The target is protein ea10 from Escherichia phage lambda.

Target sequence: MSNIKKYIIDYDWKASIEIEIDHDVMTEEKLHQINNFWSDSEYRLNKHGSVLNAVLIMLAQHALLIAISSDLNAYGVVCEFDWNDGNGQEGWPPMDGSEGIRITDIDTSGIFDSDDMTIKAA

Starting nanobody (VHH), numbered sequentially along the chain: QVQLQESGGGLVQPGSSLRLSCAASGFLFFLFNMHWVRQAPGKGPEWVSSIGFKPSTTNYATSVKGRFSISRDNPSKTLYLQMNSLRPEDSAVYYCAASQPGGSPRDLDSLTYRGQGTQVTVSS

This is the structural model for those sequences.
């Protein structure tokens, strides 16, 4: 039986990303490899309380930006992480589950919602 | 557990070609710079070549530039070294190695993982 857990990273009720981790494949050691790819890994570890949380937050920031800037759904974002036929994303494994981490859903519908915008003259 | 398993070494004549392979497992291969390091008997380890993860950037020691070609295949998690125009001074044990970003490719103490090596002997 796989040790698969699902995590939802919520950005202030405006956006969310759902990430599935198979902890038998994406081990704590491999999570540290992701976190250590970038500088300031110890800072992120201390700030977010665990390497799992540090990786999930970094992934959410990166993947949500891709989704918004390129107008992609979850499938399109996963394709951006493809190392086989694509160029991958620097510092990240594939997000199709093959390395034990998978993006399963992205919701950016609340980002740049016009109901949250106000206008005043400069 | 991390493994780096080199293969493809052997005894060859000067001017011959040889292709080394390194099968990687137990770590996120895509996140590491990969290297070849060699060590001749009675000598210290010598950096040979490095390749980045994305975009692939290759570097070579002056002694092998133009003769050796490093490559990697991310789907199969395999590192290669194509060695052409082999010379007796290329005789050594060749090691596959991996490092995370921020280390110097020429600083052998910055290598995170190293394999067991494969022997290359070039003699007539």
């Amino acid at each position: 039986m796989s040790n698969i857990k699902k995590y939802i990273i919520d950005y202030d009720w405006k956006a969310s990303i759902e990430i599935e981790i198979d902890h038998d494949v994406m081990t704590e050691e491999k999570l540290h490899q992701i976190n250590n790819f970038w500088s300031d890994s110890e800072y992120r570890l201390n700030k977010h309380g665990s390497v799992l949380n540090a990786v999930l937050i970094m992934l959410a920031q990166h993947a949500l930006l891709i989704a918004i800037s390129s107008d992609l759904n979850a499938y399109g974002v996963v394709c951006e992480f493809d190392w086989n036929d694509g160029n991958g994303q620097e510092g990240w494994p594939p997000m199709d589950g093959s390395e034990g981490i998978r993006i399963t859903d992205i919701d950016t519908s609340g980002i740049f919602d016009s109901d949250d915008m106000t206008i005043k003259a400069a | 557990q991390v493994q780096l398993q080199e293969s493809g070494g052997g005894l060859v004549q000067p001017g011959s070609s040889l292709r080394l392979s390194c099968a990687a497992s137990g770590f996120l291969f895509f996140l590491f710079n990969m290297h070849w390091v060699r060590q001749a008997p009675g000598k210290g380890p010598e950096w040979v070549s490095s390749i980045g993860f994305k975009p692939s950037t290759t570097n070579y020691a002056t002694s092998v530039k133009g003769r050796f070609s490093i490559s990697r295949d991310n789907p199969s998690k395999t590192l290669y070294l194509q060695m052409n125009s082999l010379r007796p001074e290329d005789s050594a044990v060749y090691y596959c190695a991996a490092s995370q970003p921020g280390g110097s490719p020429r600083d052998l103490d910055s290598l995170t993982y190293r394999g067991q090596g494969t022997q290359v002997t070039v003699s007539s």

Every structure and outcome described here comes from computational prediction, and none has been measured.

Problem: Binder Q100, in the CDR3 loop, hydrogen-bonds to the backbone of target Q33. What does the swap Q100E do?

Solution: Predicted binding is about the same, so the starting design remains the baseline, the best so far. E100 has no lasting contact, and binder L28 and Y113 lose contacts too. Charged glutamate cannot donate a hydrogen bond as glutamine does, so the original bond seems to contribute little.

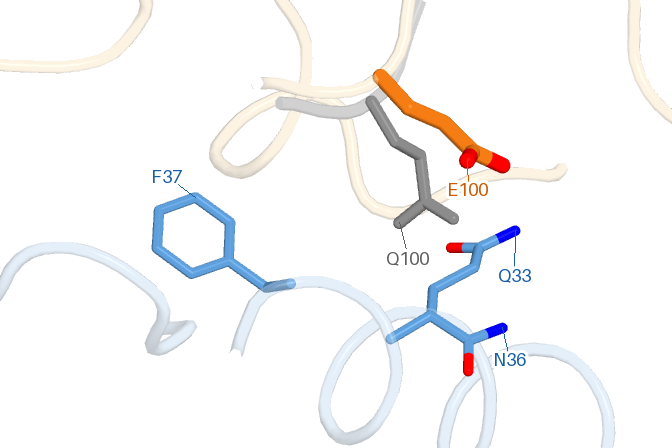
Q100E beside target Q33, N36 and F37, with the old side chain gray, the new one orange and the target's residues blue. In every panel, a dashed line is a polar contact in that particular model; the text follows the consensus of the predictions, so the two can differ.

Problem: Binder L28, in CDR1, rests against target M26, K30, I34 and E99, and its backbone hydrogen-bonds to target Q33. How does L28K fare?

Solution: The candidate is predicted to bind far worse and is discarded. Its placement on the target is too uncertain to assign contacts. Leucine probably suits this partly greasy patch, where lysine would bury a charge near target K30.

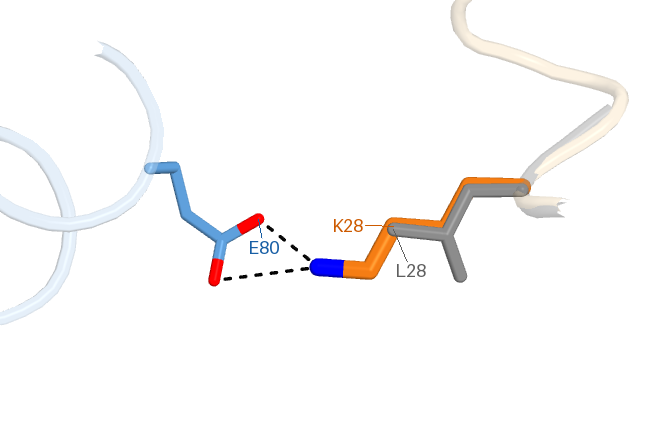
L28K and target E80, with the old binder superimposed on the new pose.

Problem: In CDR1, binder F30 lies against target W83, P93, P94 and E99, while binder L31 nestles among target Q33, I34, F37, G91 and W92. What follows from combining F30W and L31A?

Solution: The pair is predicted to weaken binding greatly and is dropped. No reliable bound arrangement emerges. Tryptophan may crowd its site and alanine may leave a hydrophobic cavity, but their effects cannot be separated.

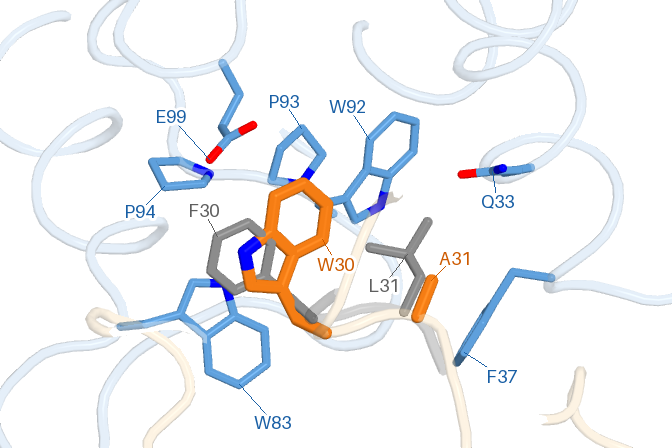
F30W and L31A among target Q33, F37, W83, W92, P93, P94 and E99.

Problem: Binder K54, in CDR2, only grazes target W83, G88 and E90, and binder P105, in CDR3, has no persistent target contact. What happens with K54L and P105I together?

Solution: This candidate underperforms badly in silico, with no dependable placement, and the baseline stays. The sparse original contacts do not explain this. Losing a polar side chain or a loop-stiffening proline could matter, but neither swap can be singled out.

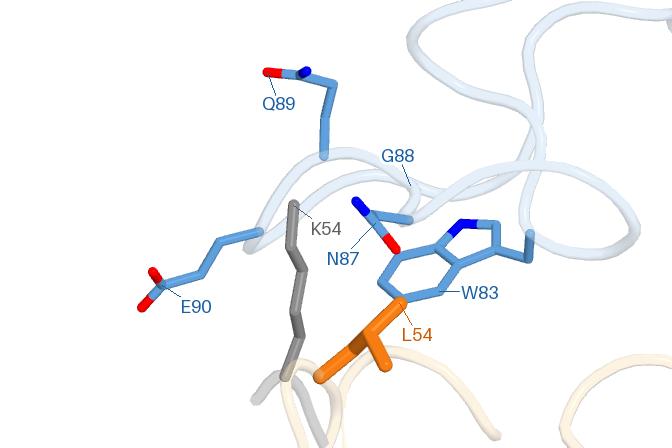
K54L near target W83, N87, G88, Q89 and E90.

Problem: Q100H puts an imidazole ring where the binder's glutamine bonds to the backbone of target Q33. How does it compare with the baseline?

Solution: It performs about equally in silico and is not kept. H100 finds no steady partner. Binder P55 gains contact with target G86, while binder L28 parts from target E99 and binder Y113 from target Q33. Again, the glutamine's bond looks dispensable.

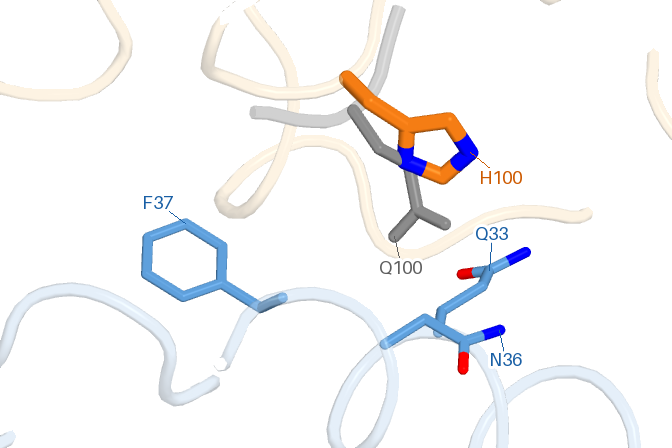
Q100H with target Q33, N36 and F37.

Problem: L28Y replaces the binder leucine lying against target M26, K30, I34 and E99 with an aromatic residue. What is the predicted effect?

Solution: The swap is predicted to weaken binding sharply, so leucine stays. The new contacts cannot be trusted. Taken with L28K, this suggests a site that favors a compact, nonpolar side chain over a charge or a broad ring.

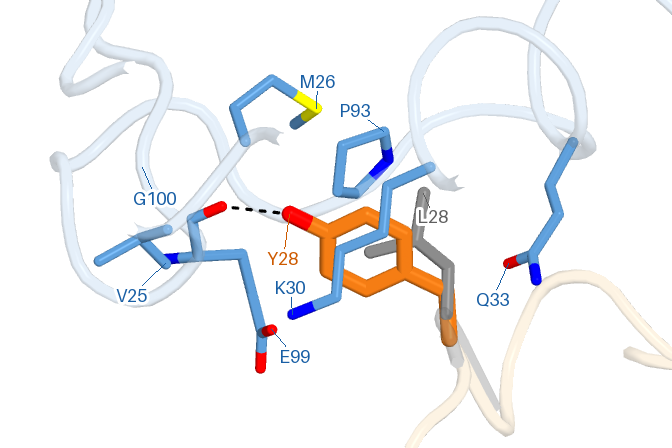
L28Y amid target residues including M26, K30, Q33, P93 and E99.

Problem: Binder K54 brushes target W83, G88 and E90. What comes of shortening it to a neutral amide with K54N?

Solution: Predicted binding hardly moves, and lysine is retained. N54 hydrogen-bonds to target E90, but binder L28 loses touch with target M26 and E99, and binder Y113 loses its bond to target Q33. The gain and losses may offset each other.

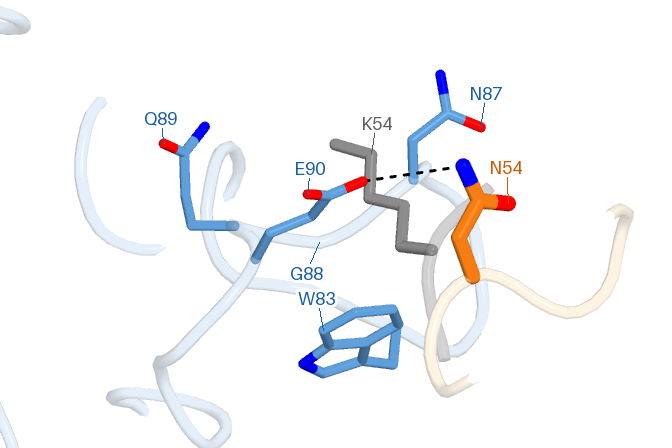
K54N near target W83, N87, G88, Q89 and E90.

Problem: Binder F53, in CDR2, leans on target F37 and E90. How does the candidate with F53P do?

Solution: It is predicted to bind better, and F53P enters the baseline. P53 only skims target W83 and E90, so added contact does not explain the gain. Proline may hold CDR2 in a favorable shape, or removing the ring may relieve crowding.

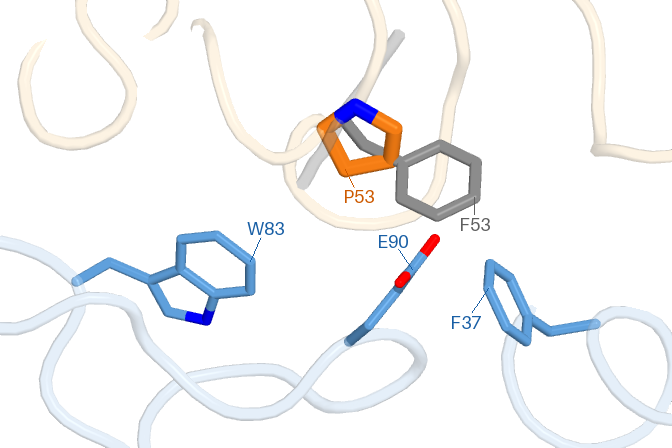
F53P with target F37, W83 and E90.

Problem: Binder L31 sits between target helix residues Q33, I34 and F37 and target loop residues G91 and W92. What does L31W do there?

Solution: The candidate falls far short of the baseline in silico and is set aside. No convincing complex is modelled. The space between helix and loop probably fits leucine but cannot take tryptophan's double ring.

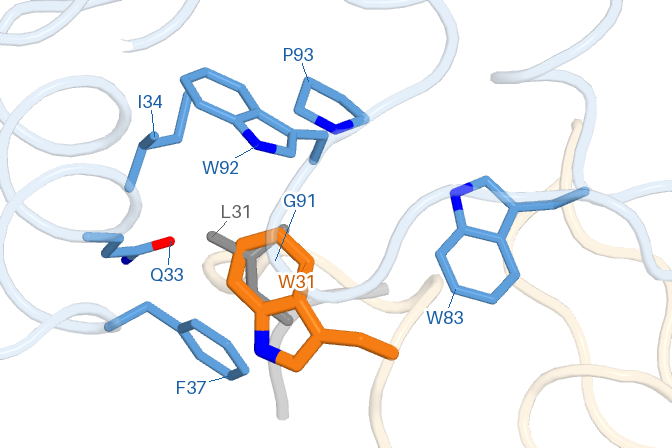
L31W among target Q33, I34, F37, W83, G91, W92 and P93.

Problem: The ring of binder F30 meets target W83, P93, P94 and E99. What is the result of F30M?

Solution: This swap is predicted to strengthen binding and joins F53P in the baseline. In this model, M30 keeps only the contacts with target W83 and P93. Methionine is hydrophobic but flexible, so it may mold to those rings better than phenylalanine does.

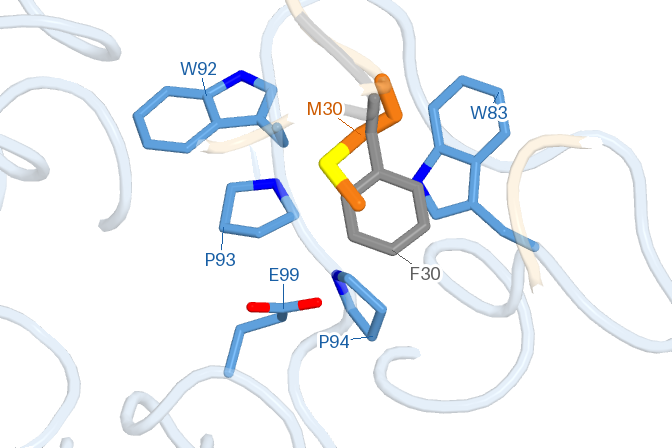
F30M beside target W83, W92, P93, P94 and E99.

Problem: Binder Q100 still hydrogen-bonds to the backbone of target Q33. What happens when Q100S shortens it?

Solution: The candidate is predicted to bind about as well, and the baseline holds. S100 makes no sustained contact, while binder Y113 gains a hydrogen bond to target E29. Like glutamate and histidine, serine gives up the backbone bond at no apparent net cost.

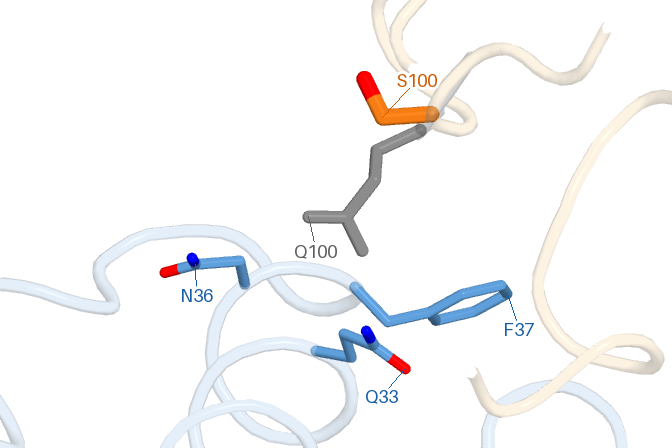
Q100S with target Q33, N36 and F37.

Problem: Binder S110, in CDR3, has no regular contact with the target. What does adding a negative charge through S110E do?

Solution: It leaves predicted binding essentially unchanged and is not adopted. E110 also stays clear of the target, although binder Y113 again bonds to target E29. The charge probably sits in water, outside the interface.

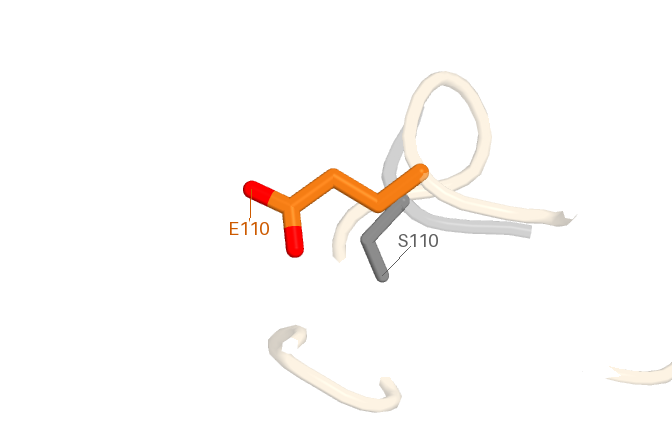
S110E, with no target residue near enough to be drawn.

Problem: Binder F27, in CDR1, lightly touches target Q33. How does F27L fare?

Solution: The candidate roughly matches the baseline in silico, so phenylalanine remains. L27 touches target Q33 just as lightly. Binder L28 gains contact with target P93 and binder K54 with target G86, while binder framework residues N74 and P75 lose target W83 and N84, respectively. Position 27 appears peripheral.

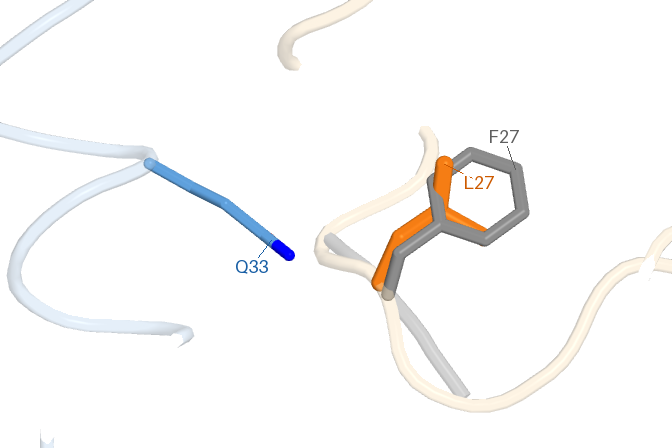
F27L next to target Q33.

Problem: In the current baseline, binder K54 lies along target W83, N87 and E90 and hydrogen-bonds to the backbone of target N87 and G88. What does K54R change?

Solution: Binding is predicted to stay level, and the swap is not kept. R54 preserves the backbone bonds and forms a salt bridge with target E90, but loses lysine's close packing. The ion pair may merely make up for that loss.

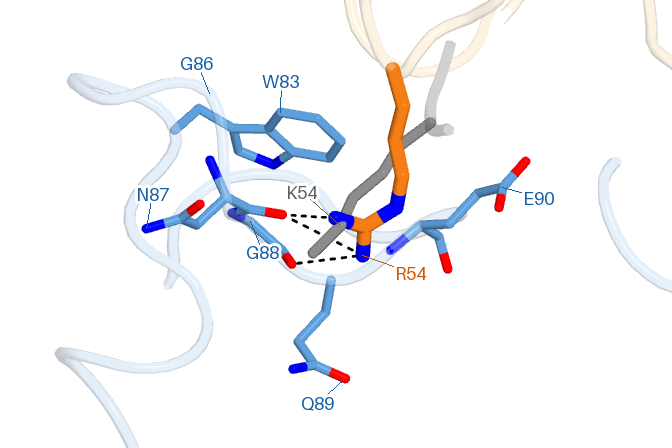
K54R with target W83, G86, N87, G88, Q89 and E90.

Problem: Binder P53 makes only glancing contact with target F37, W83 and E90. What is expected of P53E?

Solution: It is predicted to bind worse, so proline stays. E53 reaches target F37 but brings its negative charge close to target E90. Binder K54 loses contact with target W83, while binder Y113 gains a bond to target E29. Charge repulsion is a likely cause, perhaps along with the loss of proline's rigidity.

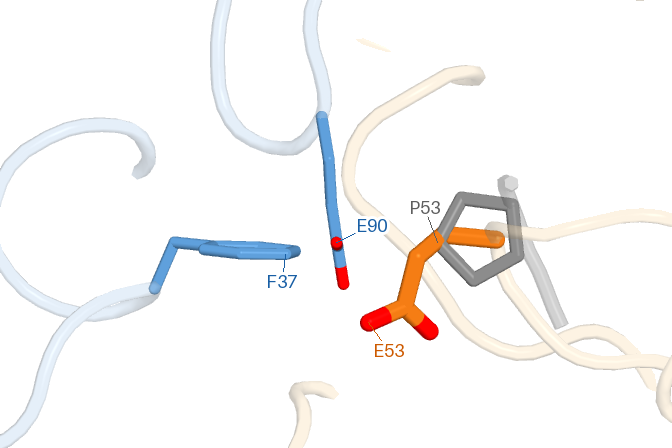
P53E beside target F37 and E90.

Problem: In CDR3, binder Q100 bonds to the backbone of target Q33, and binder P101 rests on target F37. How do Q100L and P101A do together?

Solution: The candidate outperforms the baseline in silico, and both swaps are carried forward. L100 settles against target Q33, N36 and F37, A101 still touches target F37, and binder Y113 gains a hydrogen bond to target E29. Leucine may cover this helix face better than the polar residues tried there, and alanine may let the loop adjust. Neither swap was tried alone, so the credit belongs to the pair.

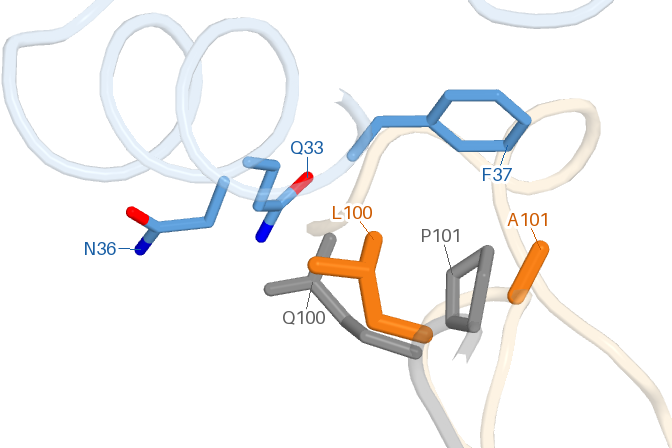
Q100L and P101A with target Q33, N36 and F37.

Problem: Binder K54 now contacts target W83 and E90 and bonds to the backbone of target N87 and G88. What does K54T do?

Solution: Predicted binding is much the same, leaving the baseline in place. T54 keeps those interactions except the bond to target G88. In CDR3, binder G103 gains a backbone hydrogen bond with target F37 and binder R106 a salt bridge with target E42, but binder Y113 loses its bonds to target E29 and Q33. These shifts may cancel out.

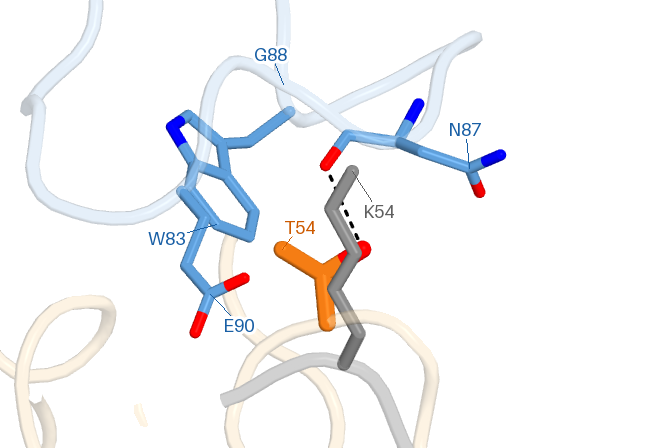
K54T near target W83, N87, G88 and E90.

Problem: The ring of binder F32, in CDR1, lies against target Q33. What follows from F32T?

Solution: The swap is predicted to weaken binding greatly and is rejected. T32 hydrogen-bonds to target Q33, and binder L28 and K54 pick up contacts with target Q33 and G86, respectively. However, binder L28 loses target M26, binder L31 loses target Q33, and binder M30 loses target P94, which it touches in the current baseline. The ring may brace CDR1 in a way that a new hydrogen bond cannot replace.

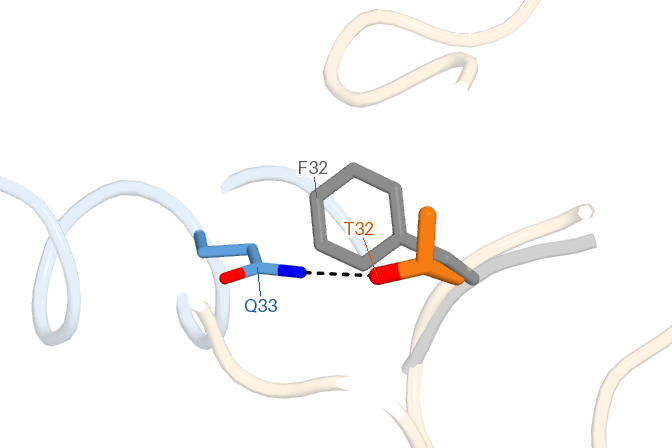
F32T next to target Q33.

The best design overall carries F30M, F53P, Q100L and P101A. It is predicted to bind far better than the starting nanobody, though confidence in its modelled interface is only moderate.

Final sequence: QVQLQESGGGLVQPGSSLRLSCAASGFLFMLFNMHWVRQAPGKGPEWVSSIGPKPSTTNYATSVKGRFSISRDNPSKTLYLQMNSLRPEDSAVYYCAASLAGGSPRDLDSLTYRGQGTQVTVSS

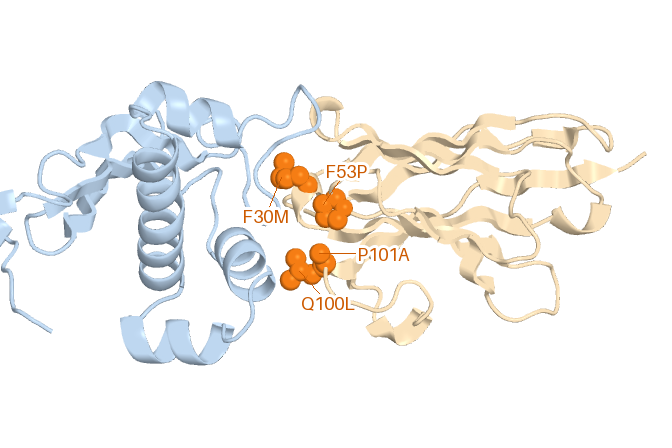
The whole final complex, with the target pale blue, the binder pale orange and the side chains that differ from the start as orange spheres.

Against ea10, the predictions favor a hydrophobic CDR1 with carefully sized side chains. Binder L28 fits against target M26, K30 and I34, and binder L31 lies between target F37 and W92. Methionine is preferred to phenylalanine at binder position 30, against target W83 and P93, while phenylalanine is much preferred to threonine at binder position 32.

In the binder's CDR2, the models favor proline at 53 and accept lysine, arginine, asparagine or threonine at 54, all able to hydrogen-bond to the target loop around N87 to E90. In its CDR3, they favor L100 and A101 as a pair over target F37. At the margins, binder Y113 bonds to target E29 and Q33, binder N74 and P75 touch target W83, and binder K77 pairs with target E99, although none of these was swapped.

The predictions argue against lysine or tyrosine at binder position 28, tryptophan at 31 and a negative charge at 53, as well as the combinations F30W with L31A and K54L with P105I. Overall, they favor snug nonpolar packing, and a new hydrogen bond or salt bridge does not by itself mean stronger predicted binding.